# Tuning a Minibinder for Cmr5, One Mutant at a Time

The target was Cmr5, the CRISPR type III-B/RAMP module-associated protein, from the Terrabacteria group; the sequence used may be one domain of it.

Target sequence: MKKALELVSSLEGENEEVKNIYGGLCHNFPILVRQSGLCQALAFSADKAKAKERPSKEEKARSKAHQLLLKHVGEILGVKNPLEAVQQTDAIGYMHQTRRVLSTWVYFKRFAASVLGVHTGGRDEG

Starting minibinder, 63 residues: SRRAFLNAVREYEELYGVSIEYSESDPAEEIIDKLVAELEKVPGVPKGEIADVADMLKHILAN

Folding the sequences together gives this model.
């Protein structure tokens, strides 16, 4: 909780498009983890974090949002490179890393809405 | 995998409060196109987020 608030708050200085796309990742990334596994989810974001040679404004913001996501997952796991770390762990460690990411990411979703003022997807239920 | 892809489509429908009509045997690209079209109607959803959803579904399907 405390770490998630610190990390989300660090985006307050980012431009609006980056914050908005990152907000989308706060609720979409868990779907990707559940359906493809943590390693494949991180691989997806690592690919998107590599901006195209002449990216549009939207592509730049999207790339930056994925860079921030990777940084924040790394902070959750206590590593610099989360994709490398999950590839190097055994099955039990991988299960622990996945559980830690998913359980912590619930707070990222909450703080994206409250701190950044971004849409969190779905219905407003409360 | 295809099962994971179809599960993800259901999760995105629930998340965004949209509903698309498709058969589970339909080509995945057609299902993705339908979902994108519905997401474009949801107010306040950025284009970059919709692009991520489409690309995430392709990634889930391929893996």
């Amino acid at each position: 909780m405390k770490k998630a608030l610190e990390l989300v708050s660090s985006l307050e200085g980012e431009n609006e498009e980056v914050k908005n796309i990152y907000g989308g990742l706060c609720h979409n990334f868990p779907i990707l983890v559940r359906q493809s596994g943590l390693c494949q989810a991180l691989a997806f974001s690592a690919d998107k974090a590599k901006a195209k040679e002449r990216p549009s404004k939207e592509e730049k913001a999207r790339s930056k949002a994925h860079q921030l996501l990777l940084k924040h997952v790394g902070e959750i796991l206590g590593v610099k490179n989360p994709l490398e770390a999950v590839q190097q762990t055994d099955a039990i460690g991988y299960m622990h890393q996945t559980r830690r990411v998913l359980s912590t990411w619930v707070y990222f979703k909450r703080f994206a809405a409250s701190v950044l003022g971004v849409h969190t997807g779905g219905r407003d239920e409360g | 995998s295809r099962r994971a892809f179809l599960n993800a489509v259901r999760e995105y429908e629930e998340l965004y409060g949209v509903s698309i009509e498709y058969s589970e045997s339909d080509p995945a690209e057609e299902i993705i196109d339908k979902l994108v079209a519905e997401l474009e109607k949801v107010p306040g959803v950025p284009k970059g987020e919709i692009a991520d959803v489409a690309d995430m579904l392709k990634h889930i399907l391929a893996n």

Every structure and every effect on binding described here was computed by a structure prediction model that scored the interface; none was measured.

## Mutant 1: A8G, V53F, H59Y

Three mutations were made together in the starting design. Ala8, on the binder's first helix, rested against target Gln35. Val53, on the third helix, only grazed target Asn28. His59, further along that helix, hydrogen-bonded to target Gln40, including its backbone, and lay against Gln40 and Phe44.

Predicted affinity fell sharply, so the starting design remained the best design so far. Gly8 lost most of its contact with Gln35, while Phe53 gained one with Asn28. Tyr59 kept the hydrogen bonds to Gln40 and added contact with target Leu32. Elsewhere, binder Tyr16 and Asp52 lost hydrogen bonds to target Asn28 and His66. The three mutations were not separated, so none can be blamed individually.

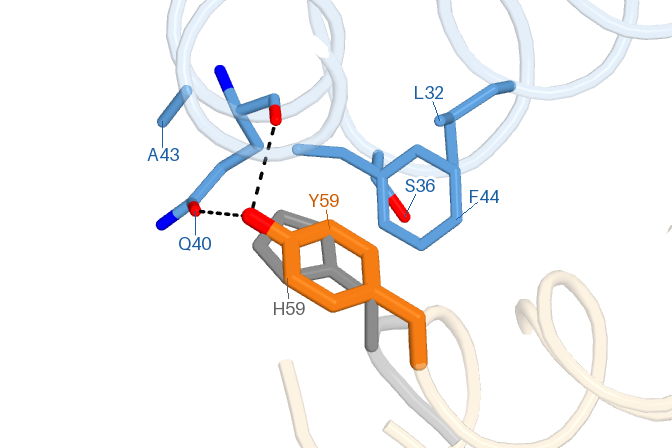
Close-up of H59Y, with the old side chain in gray, the new one in orange and target residues Leu32, Ser36, Gln40, Ala43 and Phe44 in blue. Here and below, any dashes link polar atoms that lie close in one sampled model; the description keeps to bonds found in a majority of the models.

## Mutant 2: N63Q

Asn63 was the binder's last residue, in a loop after the third helix, where it touched target Gln40. The mutation lengthened the side chain but kept its amide.

In silico, the mutant and its parent were nearly level, and the starting design was retained. Gln63 still lay against Gln40. The likely reason is that both side chains are neutral and polar, so the chemistry offered to Gln40 hardly changed.

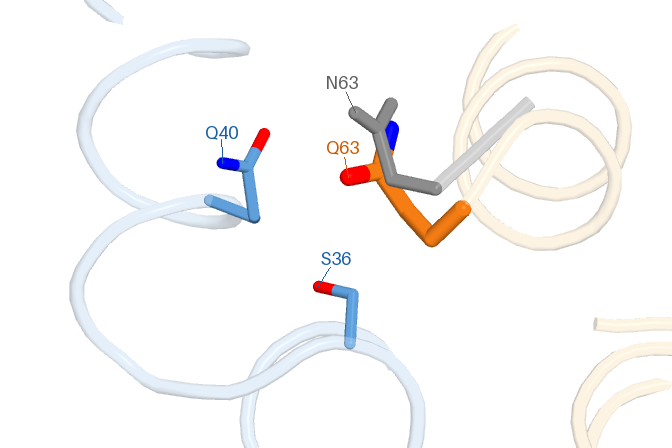
Close-up of N63Q beside target residues Ser36 and Gln40.

## Mutant 3: Y12F, A51E, N63Q

This mutant combined N63Q with two new mutations. Tyr12, on the first helix, lay against target Asn28 and Ile31. Ala51, on the third helix, made a hydrogen bond to target Arg62 through its backbone, its small side chain adding little.

The combination outperformed the starting design in silico and became the best design so far, carrying all three mutations forward. Phe12 and Gln63 kept the contacts of the residues they replaced. Glu51 formed a salt bridge with Arg62, although it also sat near the like-charged target Glu58. N63Q had made little difference alone, so the new pairing of opposite charges is a plausible source of the gain, but this trial did not separate A51E from Y12F.

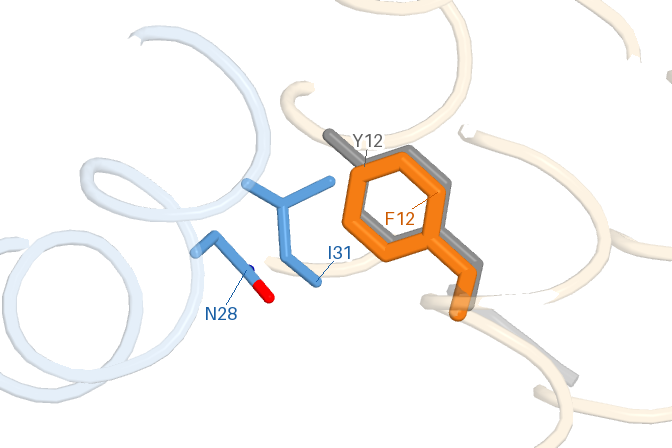
Close-up of Y12F beside target residues Asn28 and Ile31.

## Mutant 4: N7D, A8Q, L15F

All three mutations fell on the first helix. Asn7 brushed target Gln35, and Ala8 rested against the same residue. Leu15 was more deeply engaged, lying against target His27 and Ile31 and sharing a backbone-to-backbone hydrogen bond with target Gly122.

The mutant ranked far lower, and the best design so far was unchanged. The model did not place this binder reliably, so no new contacts can be described. Which mutation did the damage, and how, stays open.

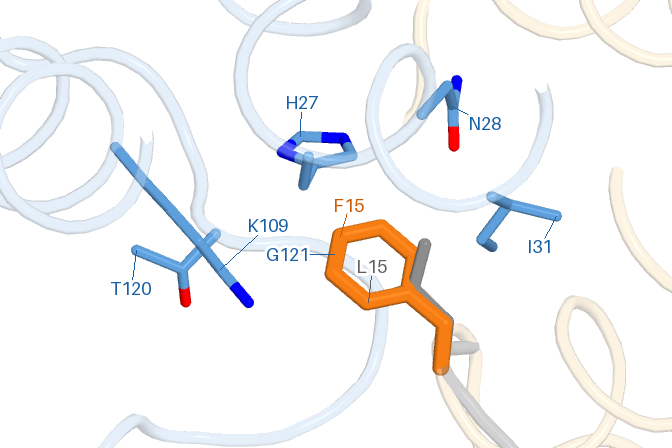
Close-up of L15F, laid onto the earlier design's pose, with target residues His27, Asn28, Ile31, Lys109, Thr120 and Gly121.

## Mutant 5: L61F

Leu61 sat near the end of the third helix and made no steady contact with the target. The mutation exchanged it for a larger, aromatic side chain.

This mutant was predicted to diminish binding, and Leu61 was kept. Phe61 did not reach the target either. The one change listed at the interface was remote: binder Glu49 lost its hydrogen bond to target His119. The contacts alone do not explain the drop; the extra bulk may have disturbed the binder itself.

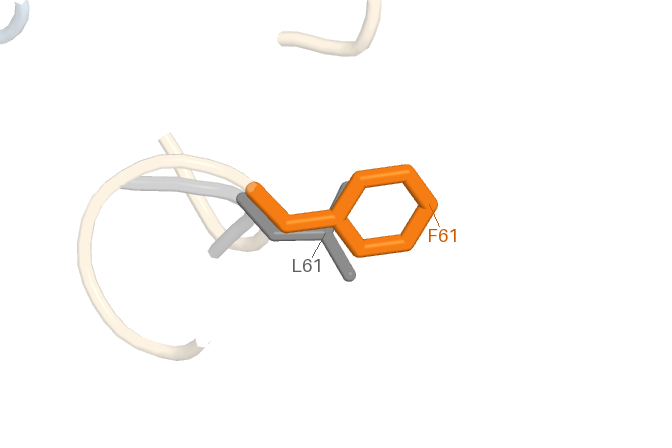
Close-up of L61F, with no target residue near enough to be drawn.

## Mutant 6: F12Y

This mutation restored the starting design's tyrosine at position 12, with Glu51 and Gln63 left in place. Phe12 lay against target Asn28 and Ile31.

Predicted affinity hardly moved, and Phe12 stayed in the best design so far. Tyr12 touched the same two residues, though Glu49 again lost its hydrogen bond to His119. An aromatic ring seemed to be enough here, with or without a hydroxyl. The result also made Y12F an unlikely source of the earlier gain, which strengthened the case for A51E without proving it.

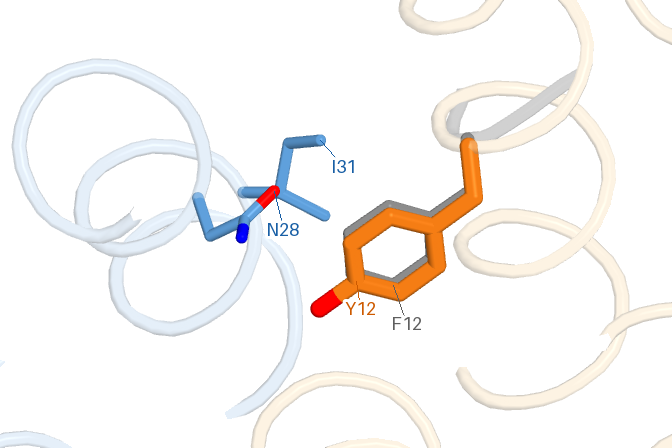
Close-up of F12Y beside target residues Asn28 and Ile31.

## Mutant 7: H59F

In the best design so far, His59 hydrogen-bonded to the backbone of target Gln40 and lay against Phe44. Phenylalanine could not make that hydrogen bond, but offered a fully nonpolar ring.

The mutant ranked higher and became the best design so far, with Phe59 carried forward. The new ring lay against both Gln40 and Phe44. Binder Leu15 gained contact with target Asn28, while Ala4 and Phe12 lost contacts with Gln35 and Asn28, and Glu49 lost a hydrogen bond to His27. A nonpolar side chain probably suited the surface around Phe44 better than histidine did, enough to outweigh the lost hydrogen bond.

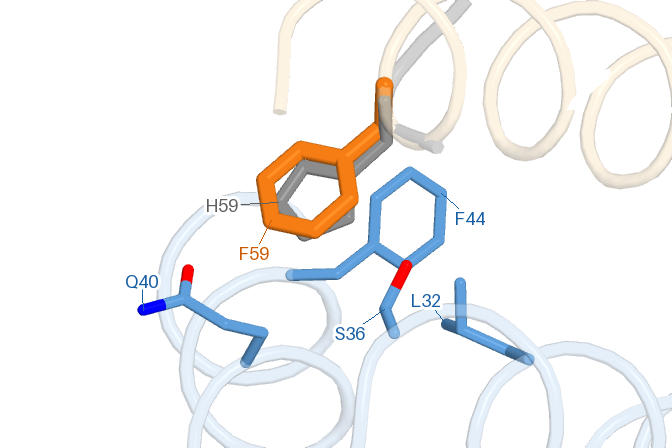
Close-up of H59F beside target residues Leu32, Ser36, Gln40 and Phe44.

## Mutant 8: E13M, F59V, Q63N

Glu13, on the first helix, had no steady target contact. Phe59 lay against target Gln40 and Phe44, and Gln63 touched Gln40.

Together the three mutations left predicted binding about where it was, and none was adopted. Met13 still made no steady contact, Val59 kept Phe44 but lost Gln40, and Asn63 held on to Gln40. Each replacement was compatible with the interface in this combination, though small opposing effects could be hidden within it.

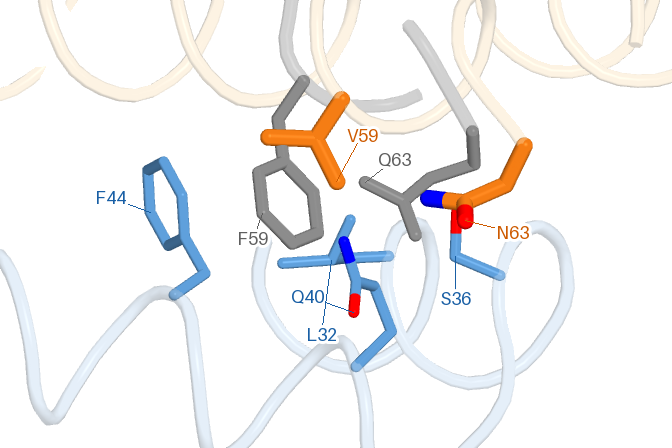
Close-up of F59V and Q63N beside target residues Leu32, Ser36, Gln40 and Phe44.

## Mutant 9: G48W

Gly48, at the start of the third helix, came only lightly near target Ile21 and Arg62. The mutation put the largest natural side chain at a position that had none.

The tryptophan mutant underperformed in silico, and Gly48 was retained. Trp48 did gain contact with target Asn20 and Ile21, but binder Pro46 lost its contact with Asn20, and Asp52 lost its hydrogen bond to His66. The bulky ring may have gained its own contacts at its neighbors' expense.

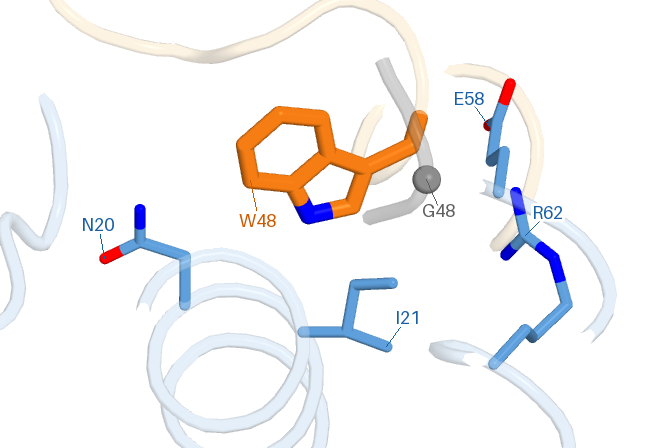
Close-up of G48W beside target residues Asn20, Ile21, Glu58 and Arg62.

## Mutant 10: E11Q

Glu11, on the first helix, lay against target Ile31, formed a salt bridge with Arg34 and hydrogen-bonded to Gln35. Glutamine kept nearly the same size and shape but removed the negative charge.

The prediction barely changed, and Glu11 stayed. Gln11 kept only the contact with Ile31; both polar interactions were gone. The model apparently gave this salt bridge little weight, perhaps because the contact with Ile31 mattered as much.

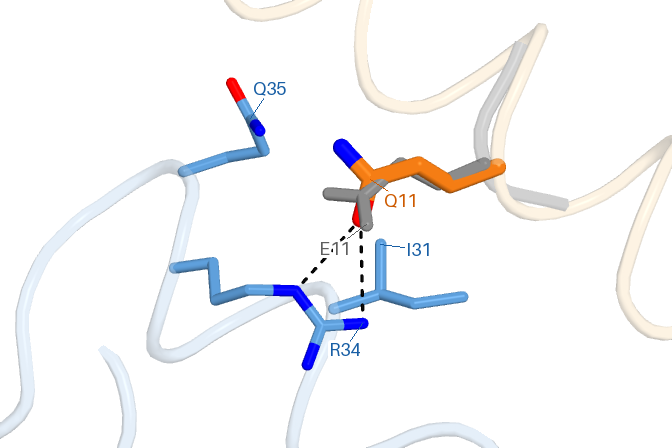
Close-up of E11Q beside target residues Ile31, Arg34 and Gln35.

## Mutant 11: M56Q

Met56, in the middle of the third helix, lay against target Asn28, Leu32 and Phe44. Glutamine has a similar length but ends in a polar amide.

Predicted affinity dropped steeply, and Met56 was kept. Gln56 still touched Leu32 and Phe44 but lost Asn28, while binder Leu15 lost its contacts with Asn28 and Ile31. A polar amide was probably a poor match for the nonpolar side chains of Leu32 and Phe44.

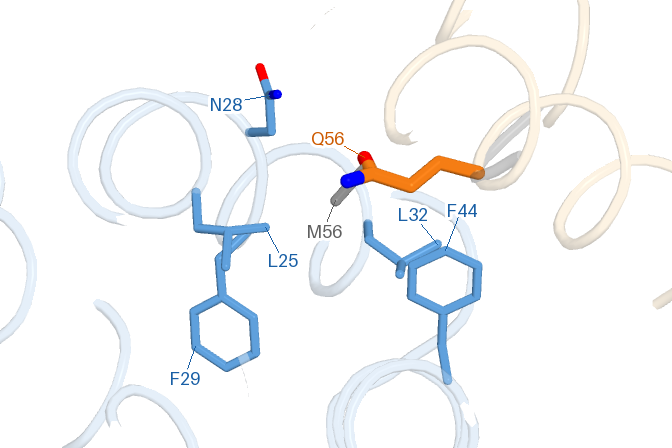
Close-up of M56Q beside target residues Leu25, Asn28, Phe29, Leu32 and Phe44.

## Mutant 12: F59V

This mutant tested the change at position 59 by itself. Phe59 lay against target Gln40 and Phe44.

Valine ranked about level with phenylalanine, which remained in the best design so far. Val59 kept Phe44 and gave up Gln40. The likeliest reading is that nonpolar character mattered more here than an aromatic ring or a large side chain.

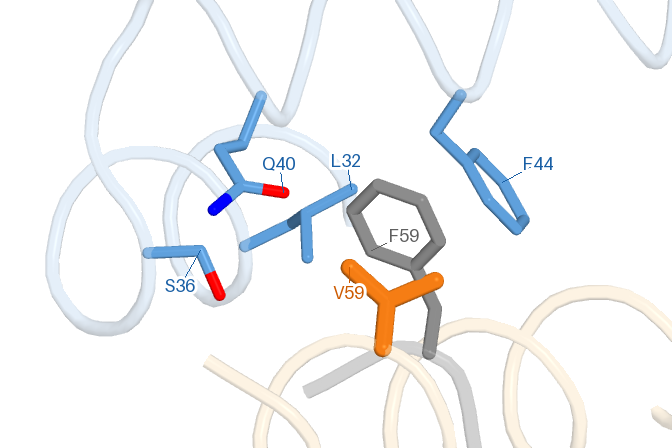
Close-up of F59V beside target residues Leu32, Ser36, Gln40 and Phe44.

## Mutant 13: V42P

Val42 sat in the loop before the third helix, lightly touching target His119, Gly121 and Gly122.

The change was close to neutral in the prediction, and Val42 was kept. Pro42 made no steady target contact, while Phe12 regained Asn28. The original contacts were probably too slight for their loss to count.

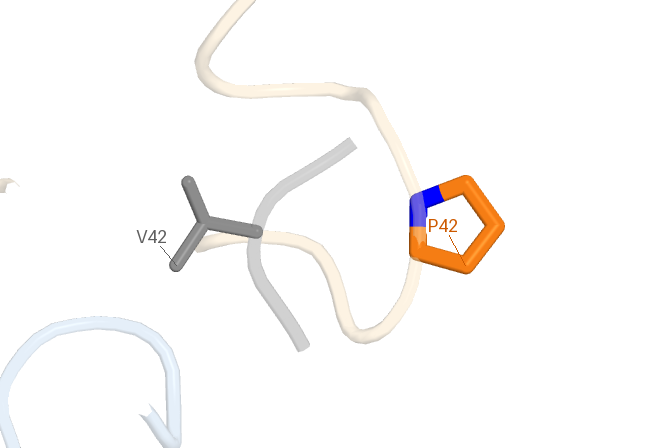
Close-up of V42P, with the old binder laid onto the new pose and no target residue near enough to be drawn.

## Mutant 14: V45A

Val45, in the same loop, just reached target His119. Alanine shortened its side chain.

Predicted binding held steady, and the best design so far did not change. Ala45 lost the touch on His119. Nearby, Gly48 gained a backbone hydrogen bond to target Arg62, while Asp55 lost its salt bridge with that residue. Val45 seemed to contribute little through its side chain.

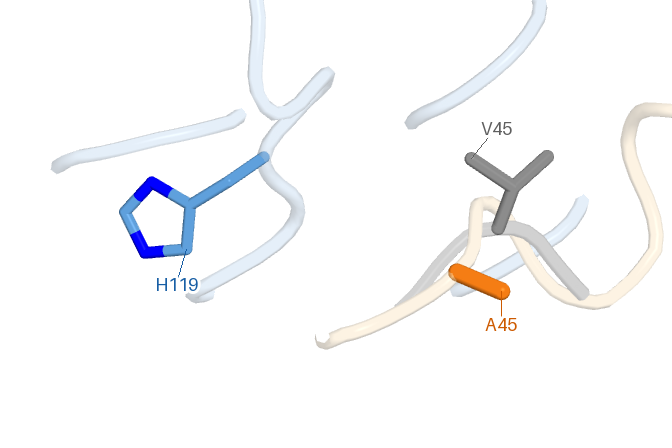
Close-up of V45A beside target residue His119.

## Mutant 15: G48K

Position 48 was tested again, this time with a long, positively charged side chain replacing Gly48 and its faint contacts with target Ile21 and Arg62.

The lysine mutant matched the best design so far without displacing it. Lys48 lay against target Glu58, a residue of opposite charge, but Asp52 lost its hydrogen bond to His66 and Asp55 its contact with Lys48 of the target. The new contact may have been offset by these losses.

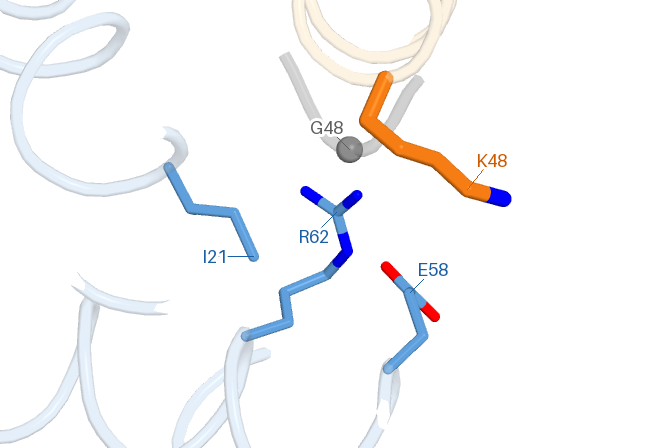
Close-up of G48K beside target residues Ile21, Glu58 and Arg62.

## Mutant 16: Q63K

Gln63 lay against target Gln40. Lysine replaced its neutral amide with a positive charge.

The mutant ranked lower, and Gln63 was retained. Lys63 made only slight contact with Gln40. A charged side chain was probably less suited to this neutral, polar neighbor than an amide.

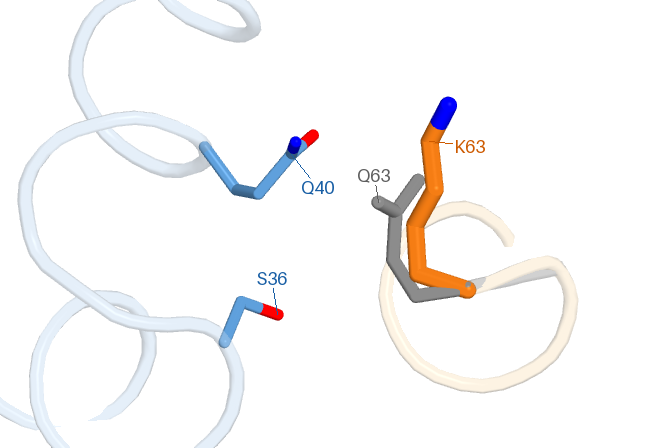
Close-up of Q63K beside target residues Ser36 and Gln40.

## Mutant 17: P43S, M56I, I60T

Pro43, in the loop, made a backbone hydrogen bond to target His119. Met56 touched target Asn28, Leu32 and Phe44, and Ile60, one turn further along the third helix, lay against Leu32 and Gln35.

The combination was predicted to diminish binding severely, and none of it was adopted. Ser43 lost its steady contact, Ile56 kept all three of methionine's, and Thr60 was left with only faint ones. The smaller, more polar Thr60 and the lost hydrogen bond are both plausible contributors, but the trial did not separate them.

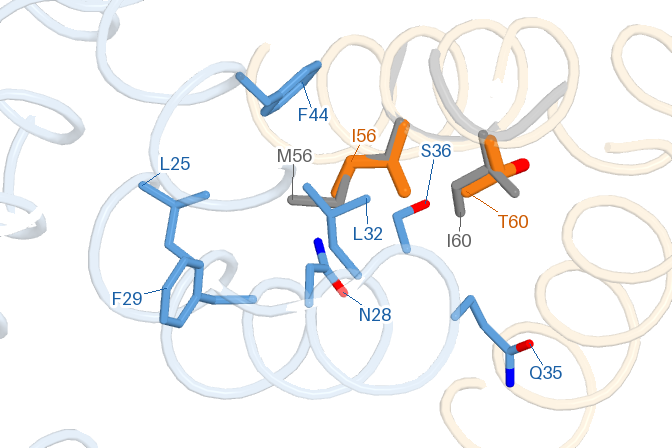
Close-up of M56I and I60T beside target residues Leu25, Asn28, Phe29, Leu32, Gln35, Ser36 and Phe44.

## The Best Design Overall

The best design overall was the H59F mutant, which differed from the starting design by Y12F, A51E, H59F and N63Q. It was predicted to bind better than the start, and its modelled interface was confident.

Final sequence: SRRAFLNAVREFEELYGVSIEYSESDPAEEIIDKLVAELEKVPGVPKGEIEDVADMLKFILAQ

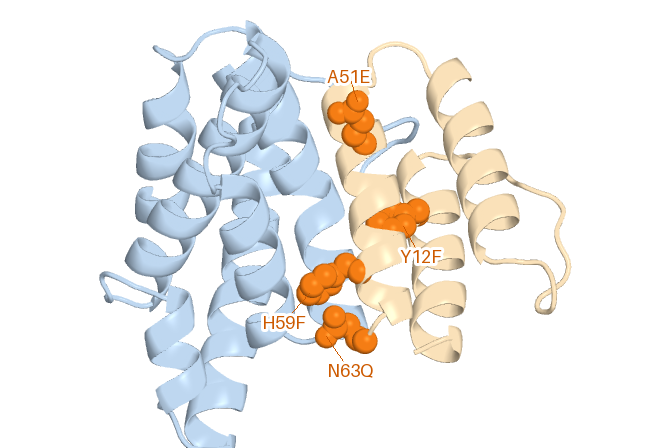
The whole final complex, with the target in pale blue, the binder in pale orange and the side chains that differ from the start as orange spheres.

## What Cmr5 Wanted from a Binder

The predictions favored a nonpolar core on the binder's third helix, facing target Leu32 and Phe44. Position 56 needed a nonpolar side chain: glutamine alone was very costly, while isoleucine was tried only within a poor combination. Position 59 favored phenylalanine or valine over histidine; tyrosine remained unresolved because it was never tested alone. Ile60 lay against Leu32 and Gln35, and its replacement by threonine is best treated with caution.

On the first helix, position 12 accepted either phenylalanine or tyrosine against target Ile31. Leu15 touched His27, Asn28 and Ile31 and was worth keeping, although its replacement was tested only alongside other mutations.

Acidic side chains faced the target's basic residues. Glu51 paired with Arg62 and was the likeliest source of the first gain. Asp52 and Asp55 also engaged Arg62, and Asp55 reached Lys48, but neither was mutated. Charge pairing was no guarantee of benefit, since removing the one at position 11 cost almost nothing.

At position 63, a neutral amide suited Gln40 and lysine did not. Positions 42 and 45 tolerated change. The predictions advised against tryptophan at position 48, phenylalanine at position 61 and, above all, a polar side chain at position 56.